Nanobody mutants against a redoxin domain-containing protein

A loop leucine, flanked by a valine and an arginine, marked the site on the target, a redoxin domain-containing protein from unclassified Oscillochloris. All structures and binding effects described here came from computation, not measurement.

Target sequence: MERKLNTTRPRLSVGNVVPNFTLKDLNDEPISRGAYRVLRHLVLVLLPNISAATQTYIEELRDSYATIHAAEGEVLVLIGEPVAQAAEVYAELDTPFHILIDSEKAVSAKFLPEGAGYGIFILDRYGALHAQWVLSAPPFPPVEDVVEWIEAIDNQCTL

Starting nanobody (VHH) sequence: EVQLVESGGGLVQAGGSLRLSCAASGFTISTELAYWYRQAPGKEREWVAAINRFGETRYADSVKGRFTISRDNSKNTVYLQMNSLKPEDTAVYYCNVEDVWDDPEGRGYWGQGTQVTVSS

This is the structural model for those sequences.
Amino acid sequence: MERKLNTTRPRLSVGNVVPNFTLKDLNDEPISRGAYRVLRHLVLVLLPNISAATQTYIEELRDSYATIHAAEGEVLVLIGEPVAQAAEVYAELDTPFHILIDSEKAVSAKFLPEGAGYGIFILDRYGALHAQWVLSAPPFPPVEDVVEWIEAIDNQCTL
Amino acid sequence: EVQLVESGGGLVQAGGSLRLSCAASGFTISTELAYWYRQAPGKEREWVAAINRFGETRYADSVKGRFTISRDNSKNTVYLQMNSLKPEDTAVYYCNVEDVWDDPEGRGYWGQGTQVTVSS
């Protein structure tokens, strides 16, 4: 089984350090991408809105989080919706990772080209981009592919 | 005025312990990412330990199990507990605190360093 993805031309280049940002989570707590520097690899998931597809993907990430975290990874999800709407849908998911509010899409604009609404970015613990999926629409890459990237990066970072 | 001041260095016998402190003034460490680095004579500065605002830590392989980084937000201070010290740990130890709000390559604050000498 192979998932056909609606890929588009990326804004960011593999090998480069990606932009830093700080956004508030569902509980109004400020969370920075940079807070994990030197500590954890990152999966950044940029979603433009709430939908059945985005909710399903967040649930799949939640279900794989223990594996990602054991490989010294962390997950940050950015939602392009107002906090009230995102909290209504996502607060009850009880995710072990932060869901961040990018309601004006100012941070997403640094990562995504015009016309792309979705992005998944795999960073090492120093913020360098190793893999990305830049998409105009669902479906998303299998979470298993995300897990494999984090595990591969961690196996390379022995020191 | 923003200032980081390391203390607690000195001369110690191999197998001994030291506790380094890094006290901050002019800003609050609790919202920052903090590190310890060290530099031995004739070598490049190397990363030793990191702690973030959530209390997560990571260590260089050469010090794992022997060194512990911690923070006390009420005292605006970061610590490095160094146990089972070896002559190879001899270096100037530097505290570094980064502002993670801005560019990852951006501003950071460094202390002046504190000398640790481990004799055999």

Numbering ran sequentially along each chain, not by an antibody scheme. In the starting model that leucine, target Leu39, lay against Ala50, Asn52 and Arg58 of the binder's CDR2. Target Val38 met Tyr35 of CDR1 and framework Trp47, while CDR3 reached target Asn20, Thr22, Gly34 and Arg37. Each mutant was made from the incumbent, the best design so far, and compared with it.

Tyr35→Trp + Asn52→His replaced a tyrosine that hydrogen-bonded to target Arg37 and touched Val38, and an asparagine that bonded to the target's Ala35 backbone and touched Leu39. Set against the starting design, the mutant's predicted binding was far inferior. No reliable pose emerged; one or both larger rings may have lacked room.

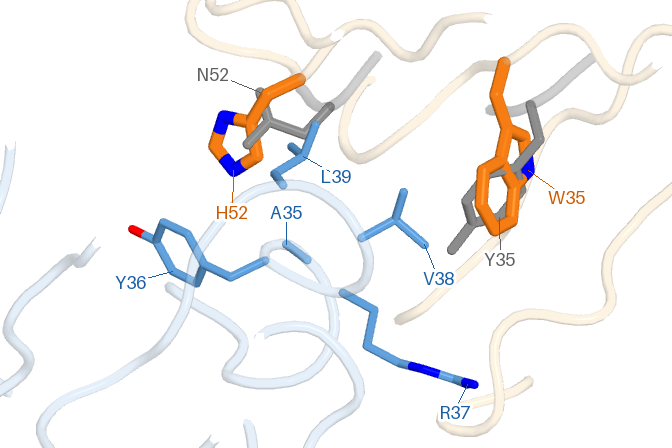
Tyr35→Trp + Asn52→His near target Ala35 to Leu39, with old side chains gray, new ones orange and target residues blue. Each close-up shows one of several predicted models, with close polar atoms joined by dashes; a bond that most other predictions lack is treated as absent in the text.

Thr31→Tyr + Arg53→Gln changed a CDR1 threonine without lasting contacts and a CDR2 arginine that hydrogen-bonded to the backbone of target Pro30. Following these mutations, modelled binding was enhanced, and both were kept. Gln53 preserved the backbone bond, Tyr31 hydrogen-bonded to target Glu29 and lay on Pro30, and binder Phe54 reached target His98. The tyrosine's new contacts were a plausible cause, though the mutations were not tested separately.

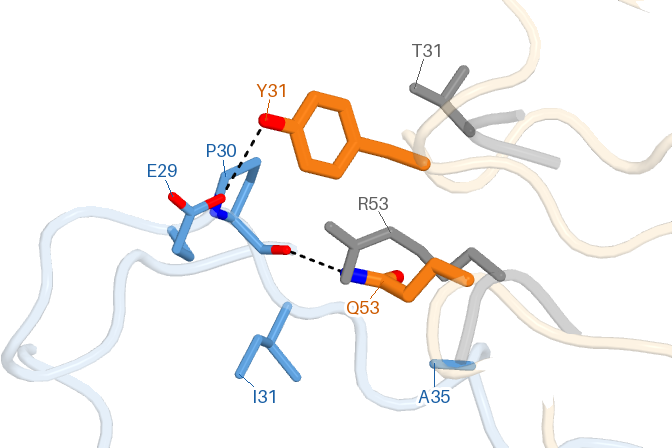
Thr31→Tyr + Arg53→Gln beside target Glu29, Pro30, Ile31 and Ala35.

Leu33→Glu + Tyr35→Asp put acids in CDR1, where the leucine had touched target Ala35 and Arg37, and the tyrosine Arg37 and Val38. This sequence was predicted to bind far more loosely and could not be placed with confidence. Despite the nearby arginine, charged groups probably made poor substitutes for nonpolar packing.

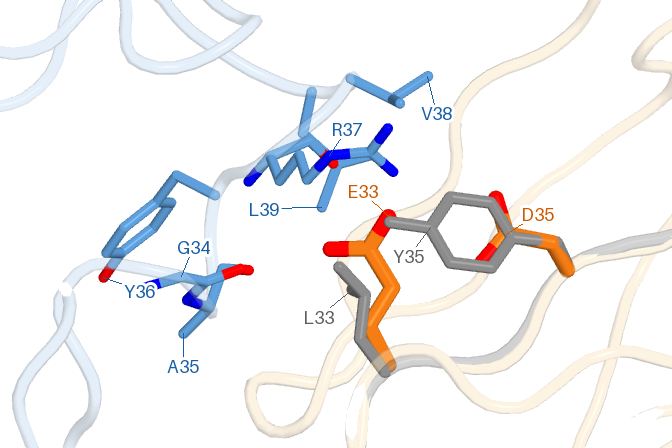
Leu33→Glu + Tyr35→Asp overlaid on the earlier pose, with target Gly34 to Leu39.

Tyr31→Glu + Asn52→Asp removed the ring beside target Glu29 and Pro30 and the amide bonded to the target's Ala35 backbone. Adding the pair was expected to make binding much weaker, and the pose was uncertain. Glu31 might have repelled target Glu29, and aspartate, unlike asparagine, could not have donated a side-chain hydrogen bond to a backbone carbonyl.

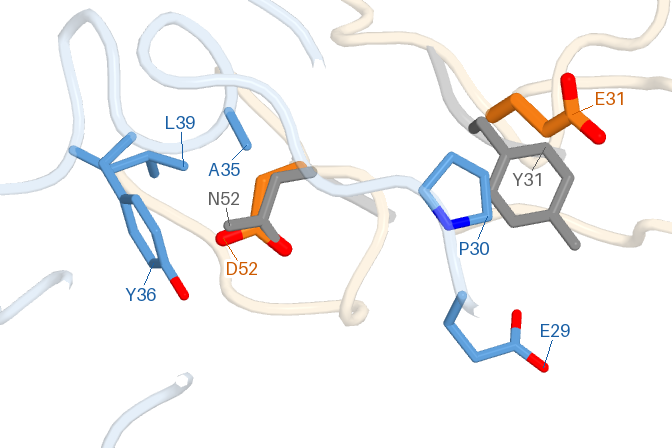
Tyr31→Glu + Asn52→Asp overlaid on the earlier pose, with target Glu29, Pro30, Ala35 and Leu39.

Pro104→Gly altered a CDR3 residue with no consistent contact in the incumbent. With it, computed affinity stayed about where it was, so proline remained. The glycine grazed target Asn20 and binder Val100 settled against target Gly34, apparently too little to matter.

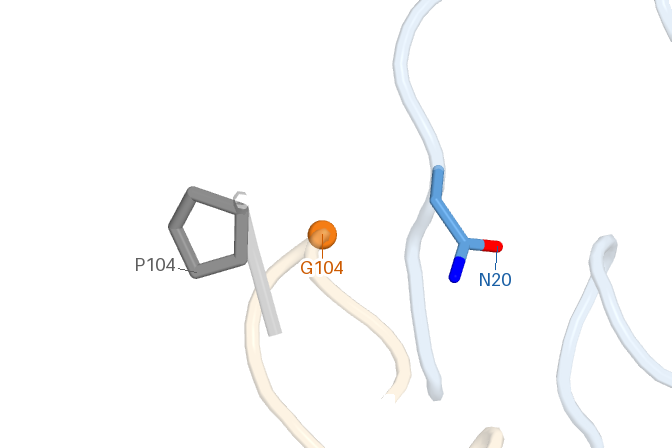
Pro104→Gly near target Asn20, with the old binder overlaid on the new pose.

Tyr31→Gly + Phe54→His + Val100→Ala spanned all three CDRs. On the target, the tyrosine had met Glu29 and Pro30, the phenylalanine Ile31, Tyr36 and His98, and the valine Thr22 and Ser32. Against the incumbent, predicted binding was far inferior. Gly31 held no contact, His54 only brushed the surface, and binder Leu33 and Gln53 lost their links to target Arg37 and Pro30. Backbone bonds from Ala100 to target Asn20 and Ser32, and a salt bridge from binder Arg58 to target Glu72, seemingly could not offset the lost aromatic packing.

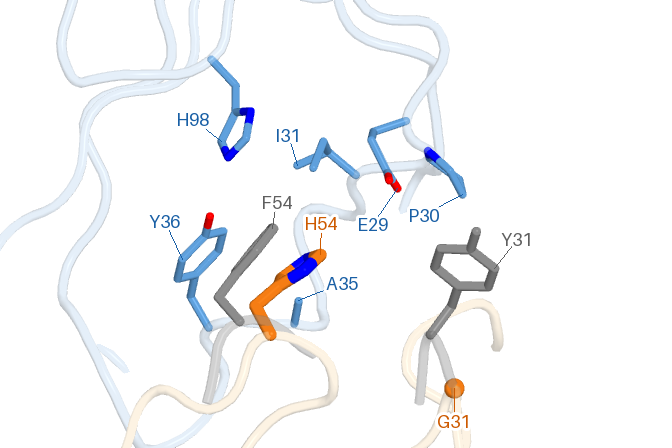
Tyr31→Gly + Phe54→His with target Glu29, Pro30, Ile31, Tyr36 and His98.

Tyr31→Phe + Ala50→Leu + Asp102→Leu changed the tyrosine bonded to target Glu29, an alanine lightly touching target Val38 and Leu39, and a CDR3 aspartate with no regular partner. The sequence bound far more loosely in the prediction and had no dependable pose. Crowding at position 50 or loss of the tyrosine hydroxyl could have been responsible.

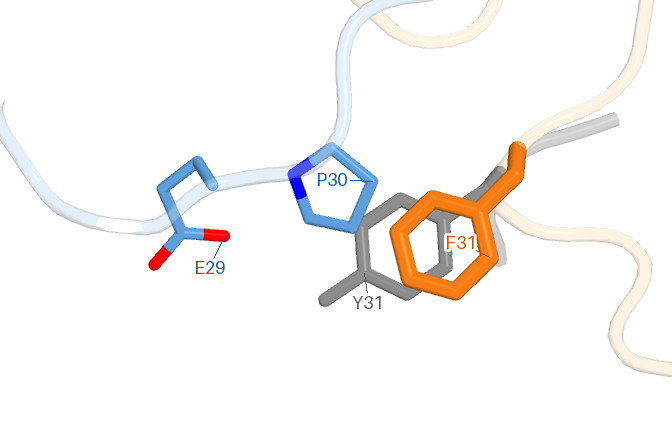
Tyr31→Phe beside target Glu29 and Pro30.

Glu56→Asp shortened a CDR2 acid that formed a salt bridge with target Arg40 but lay near the like charge of Glu74. The mutation was expected to make binding tighter and joined the incumbent. Asp56 kept the bridge and packed against target Leu39 and Arg40, while binder Val100 gained contacts with target Asn20, Gly34 and Ala35. A snugger fit was the likeliest reason; relief of repulsion was less certain, since Glu74 was close again in later models.

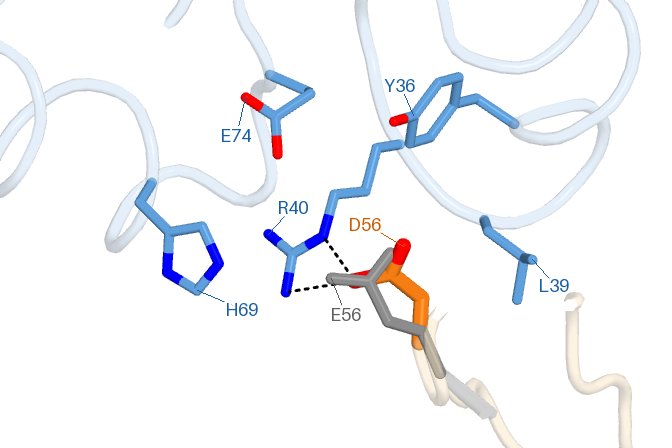
Glu56→Asp among target Tyr36, Leu39, Arg40, His69 and Glu74.

Gly106→Phe added a ring where CDR3 had just skimmed target Arg37. Predicted affinity stayed roughly level, and glycine was retained. Phe106 found no stable partner. Binder Asp102 gained a hydrogen bond to target Asn20 while binder Tyr31 came off target Pro30, changes that perhaps cancelled.

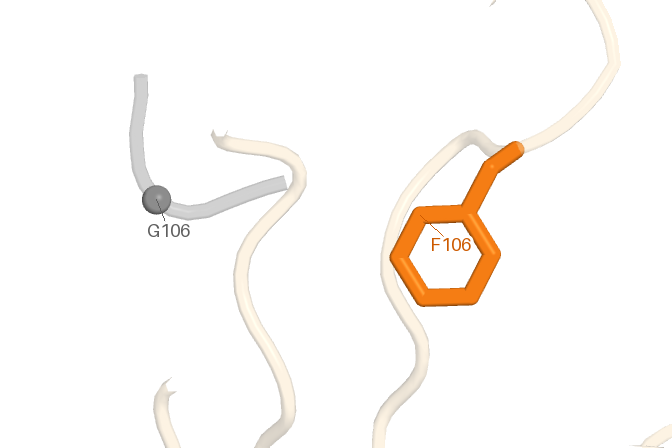
Gly106→Phe, with the old binder overlaid on the new pose and no target residue near enough to draw.

Asp56→Trp + Thr57→Met replaced the acid paired with target Arg40 and a neighbor that grazed target Leu39. Compared with the incumbent, the mutant's computed binding was far inferior. Trp56 lay against target Tyr36, Arg40 and Glu74, and Met57 still only grazed Leu39. The added bulk probably did not repay the lost salt bridge.

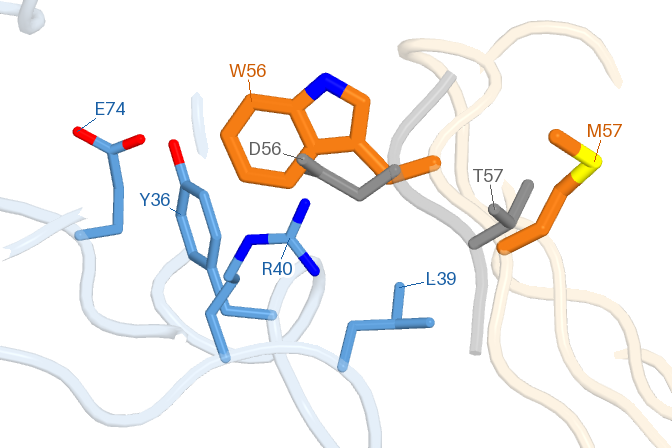
Asp56→Trp + Thr57→Met with target Tyr36, Leu39, Arg40 and Glu74.

Ile51→Ala + Phe54→Leu + Asp56→Asn changed a CDR2 isoleucine in faint contact with target Leu39, the ring on target Ile31 and Tyr36, and the partner of target Arg40. Following these mutations, predicted binding was greatly reduced, with no trustworthy pose. Loss of the ring, the charge or the isoleucine's support for the loop might each have contributed.

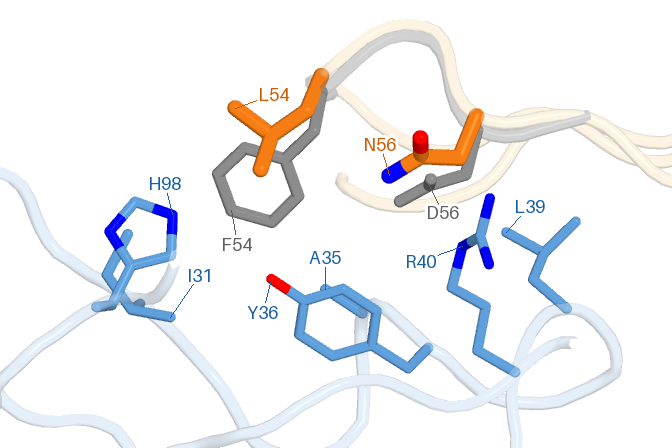
Phe54→Leu + Asp56→Asn overlaid on the earlier pose, with target Ile31, Tyr36, Leu39 and Arg40.

Asn52→Trp + Trp101→Asn exchanged the asparagine at target Ala35 and Leu39 with a CDR3 tryptophan that rested on target Thr22 and bonded through its backbone to Asn20. This sequence was modelled as binding far more loosely, and its placement was unresolved. Every replacement of Asn52 had fared badly, suggesting a need for its small amide, though each came with another mutation.

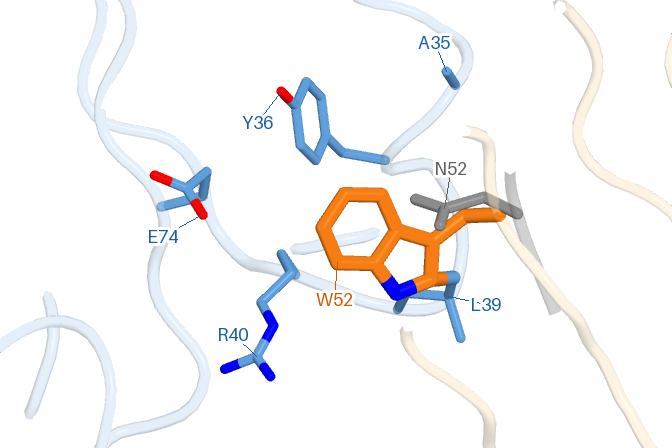
Asn52→Trp near target Ala35, Tyr36, Leu39, Arg40 and Glu74.

Pro104→Asp put an acid at a CDR3 position that still lacked a lasting contact. Adding it was expected to make binding tighter, and it was carried forward. Asp104 had no steady partner either, so the contacts did not explain the gain.

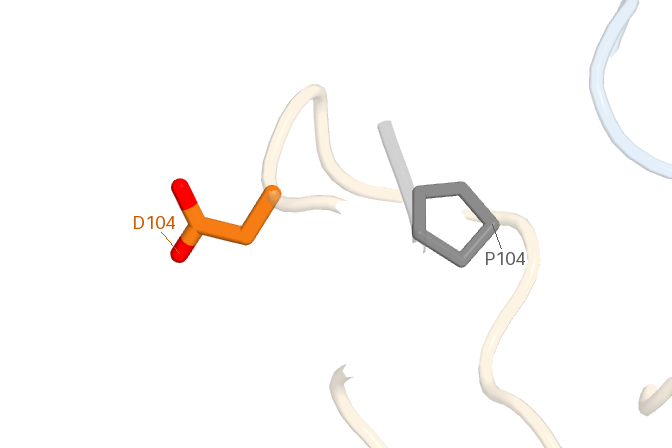
Pro104→Asp, with the old binder overlaid on the new pose and no target residue near enough to draw.

Tyr31→Met replaced the ring that lay on target Pro30 and hydrogen-bonded to Glu29. With methionine, predicted affinity fell, so tyrosine stayed. Met31 still touched Pro30, but the hydrogen bond was gone and binder Phe54 left target His98. Nonpolar contact alone appeared to be worth less here than a ring bearing a hydroxyl.

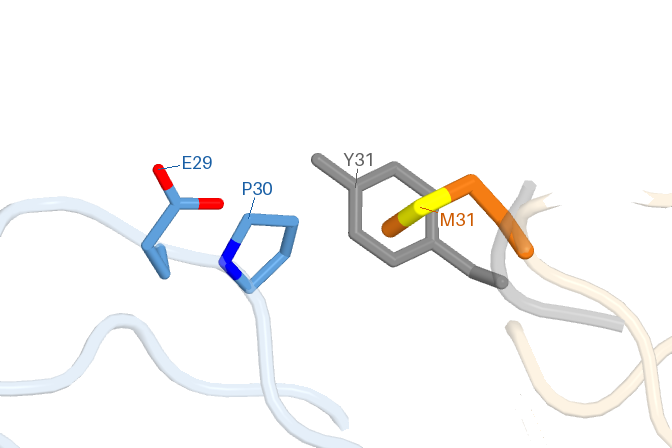
Tyr31→Met beside target Glu29 and Pro30.

Val100→Pro + Trp101→Leu + Asp104→Gly reworked CDR3. The valine had made backbone bonds to target Asn20 and Ser32 and touched Ser32, Gly34 and Ala35; the tryptophan had met target Thr22 and Pro30; the aspartate had no fixed partner. Set against the incumbent, the mutant was superior in predicted binding and took its place. Pro100 kept the valine's packing and Asn20 bond, Leu101 bonded through its backbone to target Asn20 and lay against Asn20 and Phe21, and Gly104 brushed target Arg37. Proline may have stiffened the loop in a useful shape, but no single mutation could be credited.

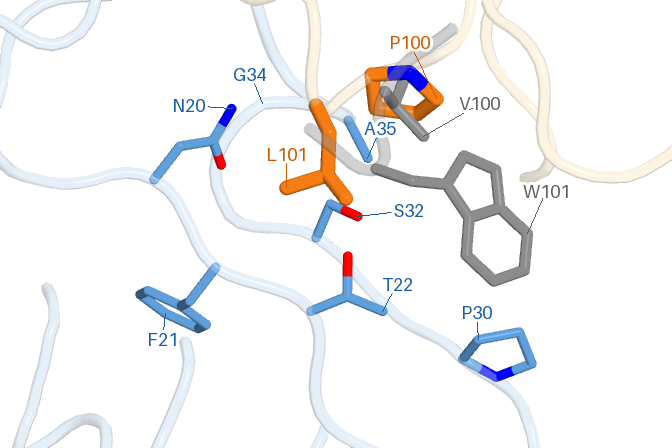
Val100→Pro + Trp101→Leu with target Asn20, Phe21, Thr22, Ser32, Gly34 and Ala35.

Asp56→Ser removed the charge from the residue touching target Leu39 and salt-bridged to Arg40. Following this mutation, computed binding was reduced. Ser56 hydrogen-bonded to Arg40, binder Arg58 traded its bond to target Tyr126 for a salt bridge with Glu72, and binder Leu101 lost its packing against target Asn20. A neutral hydrogen bond was probably a weaker substitute for the charge pair.

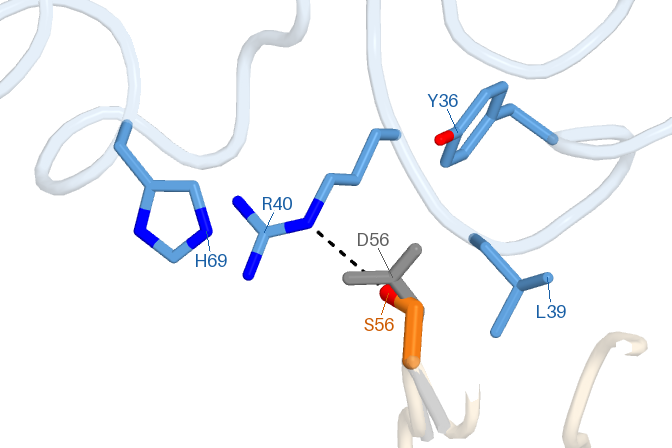
Asp56→Ser among target Tyr36, Leu39, Arg40 and His69.

Arg58→Trp replaced an arginine that hydrogen-bonded to the target's Val38 backbone and Tyr126 and lay against Leu39 and the like-charged Arg125. The sequence containing it was predicted to bind far more loosely, with no convincing pose. The arginine's reach and hydrogen bonds presumably outweighed any repulsion, and the rigid indole may not have fitted.

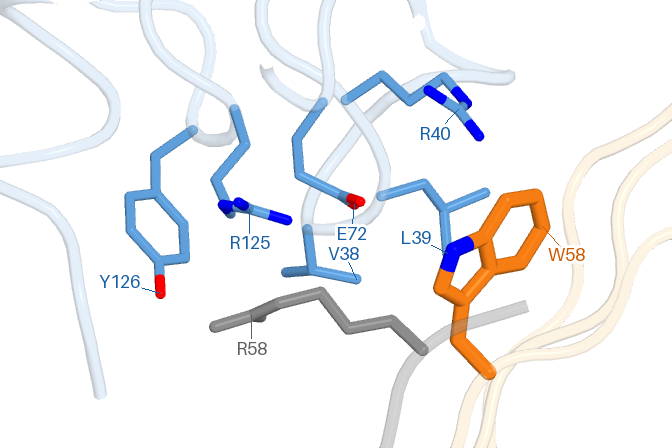
Arg58→Trp near target Val38, Leu39, Glu72, Arg125 and Tyr126.

Gln53→Tyr + Phe54→Ser changed a glutamine that by then only skimmed target Pro30 and Ala35, and the ring on target Ile31, Tyr36 and His98. Adding the pair was expected to make binding much weaker. Tyr53 reached target Ile31 and Ala35, but Ser54 held no contact and binder Arg58 lost its bond to target Tyr126. A ring at position 53 apparently could not stand in for one at 54.

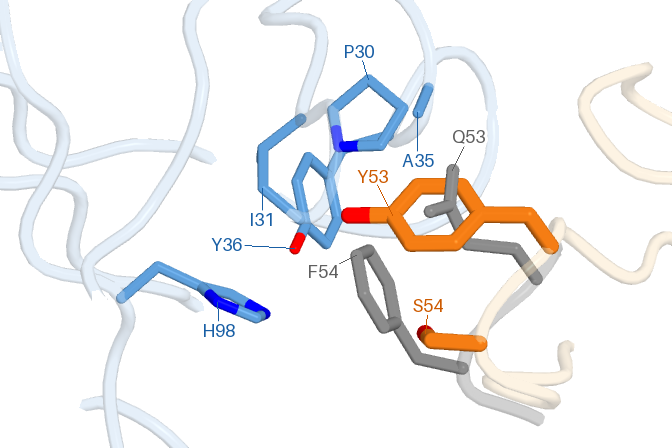
Gln53→Tyr + Phe54→Ser with target Pro30, Ile31, Ala35, Tyr36 and His98.

The best design overall carried Thr31→Tyr + Arg53→Gln + Glu56→Asp + Val100→Pro + Trp101→Leu + Pro104→Gly. Its predicted binding was far better than that of the start, and its interface was modelled with confidence.

Final sequence: EVQLVESGGGLVQAGGSLRLSCAASGFTISYELAYWYRQAPGKEREWVAAINQFGDTRYADSVKGRFTISRDNSKNTVYLQMNSLKPEDTAVYYCNVEDPLDDGEGRGYWGQGTQVTVSS

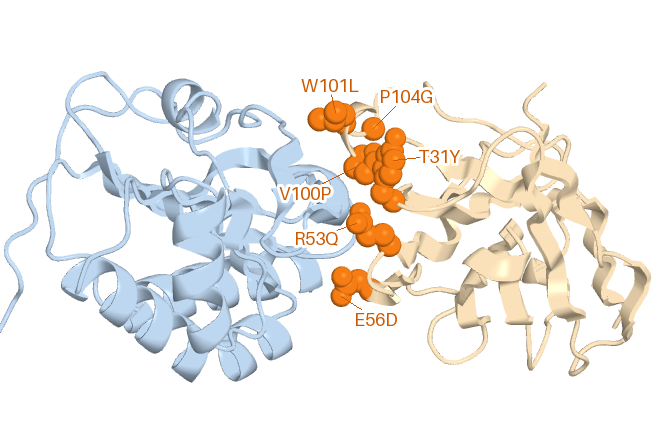
The final complex, with the target pale blue, the binder pale orange and side chains that differ from the start as orange spheres.

The predictions favored a binder whose CDR2 carried the interface around target Leu39. That meant a small amide at position 52 for the target's Ala35 backbone, phenylalanine at 54 for target Ile31, Tyr36 and His98, a short acid at 56 for target Arg40, and arginine at 58 for the target's Val38 backbone and Tyr126. Single mutations supported the choices at 56 and 58, while those at 52 and 54 rested on combinations. Binder Leu33, Tyr35, Trp47 and Ala50 covered the target's nonpolar Ala35, Val38 and Leu39.

At the edges, the predictions preferred tyrosine at 31, although its contacts did not persist in the final model, and a CDR3 with Pro100 and Leu101 making backbone bonds to target Asn20 and Asp103 pairing with target Arg33. They disfavored mutants that put acids at 33, 35 or 52, added bulk at 35, 50 or 52, or gave up the phenyl ring at 54, the negative charge at 56 or the arginine at 58.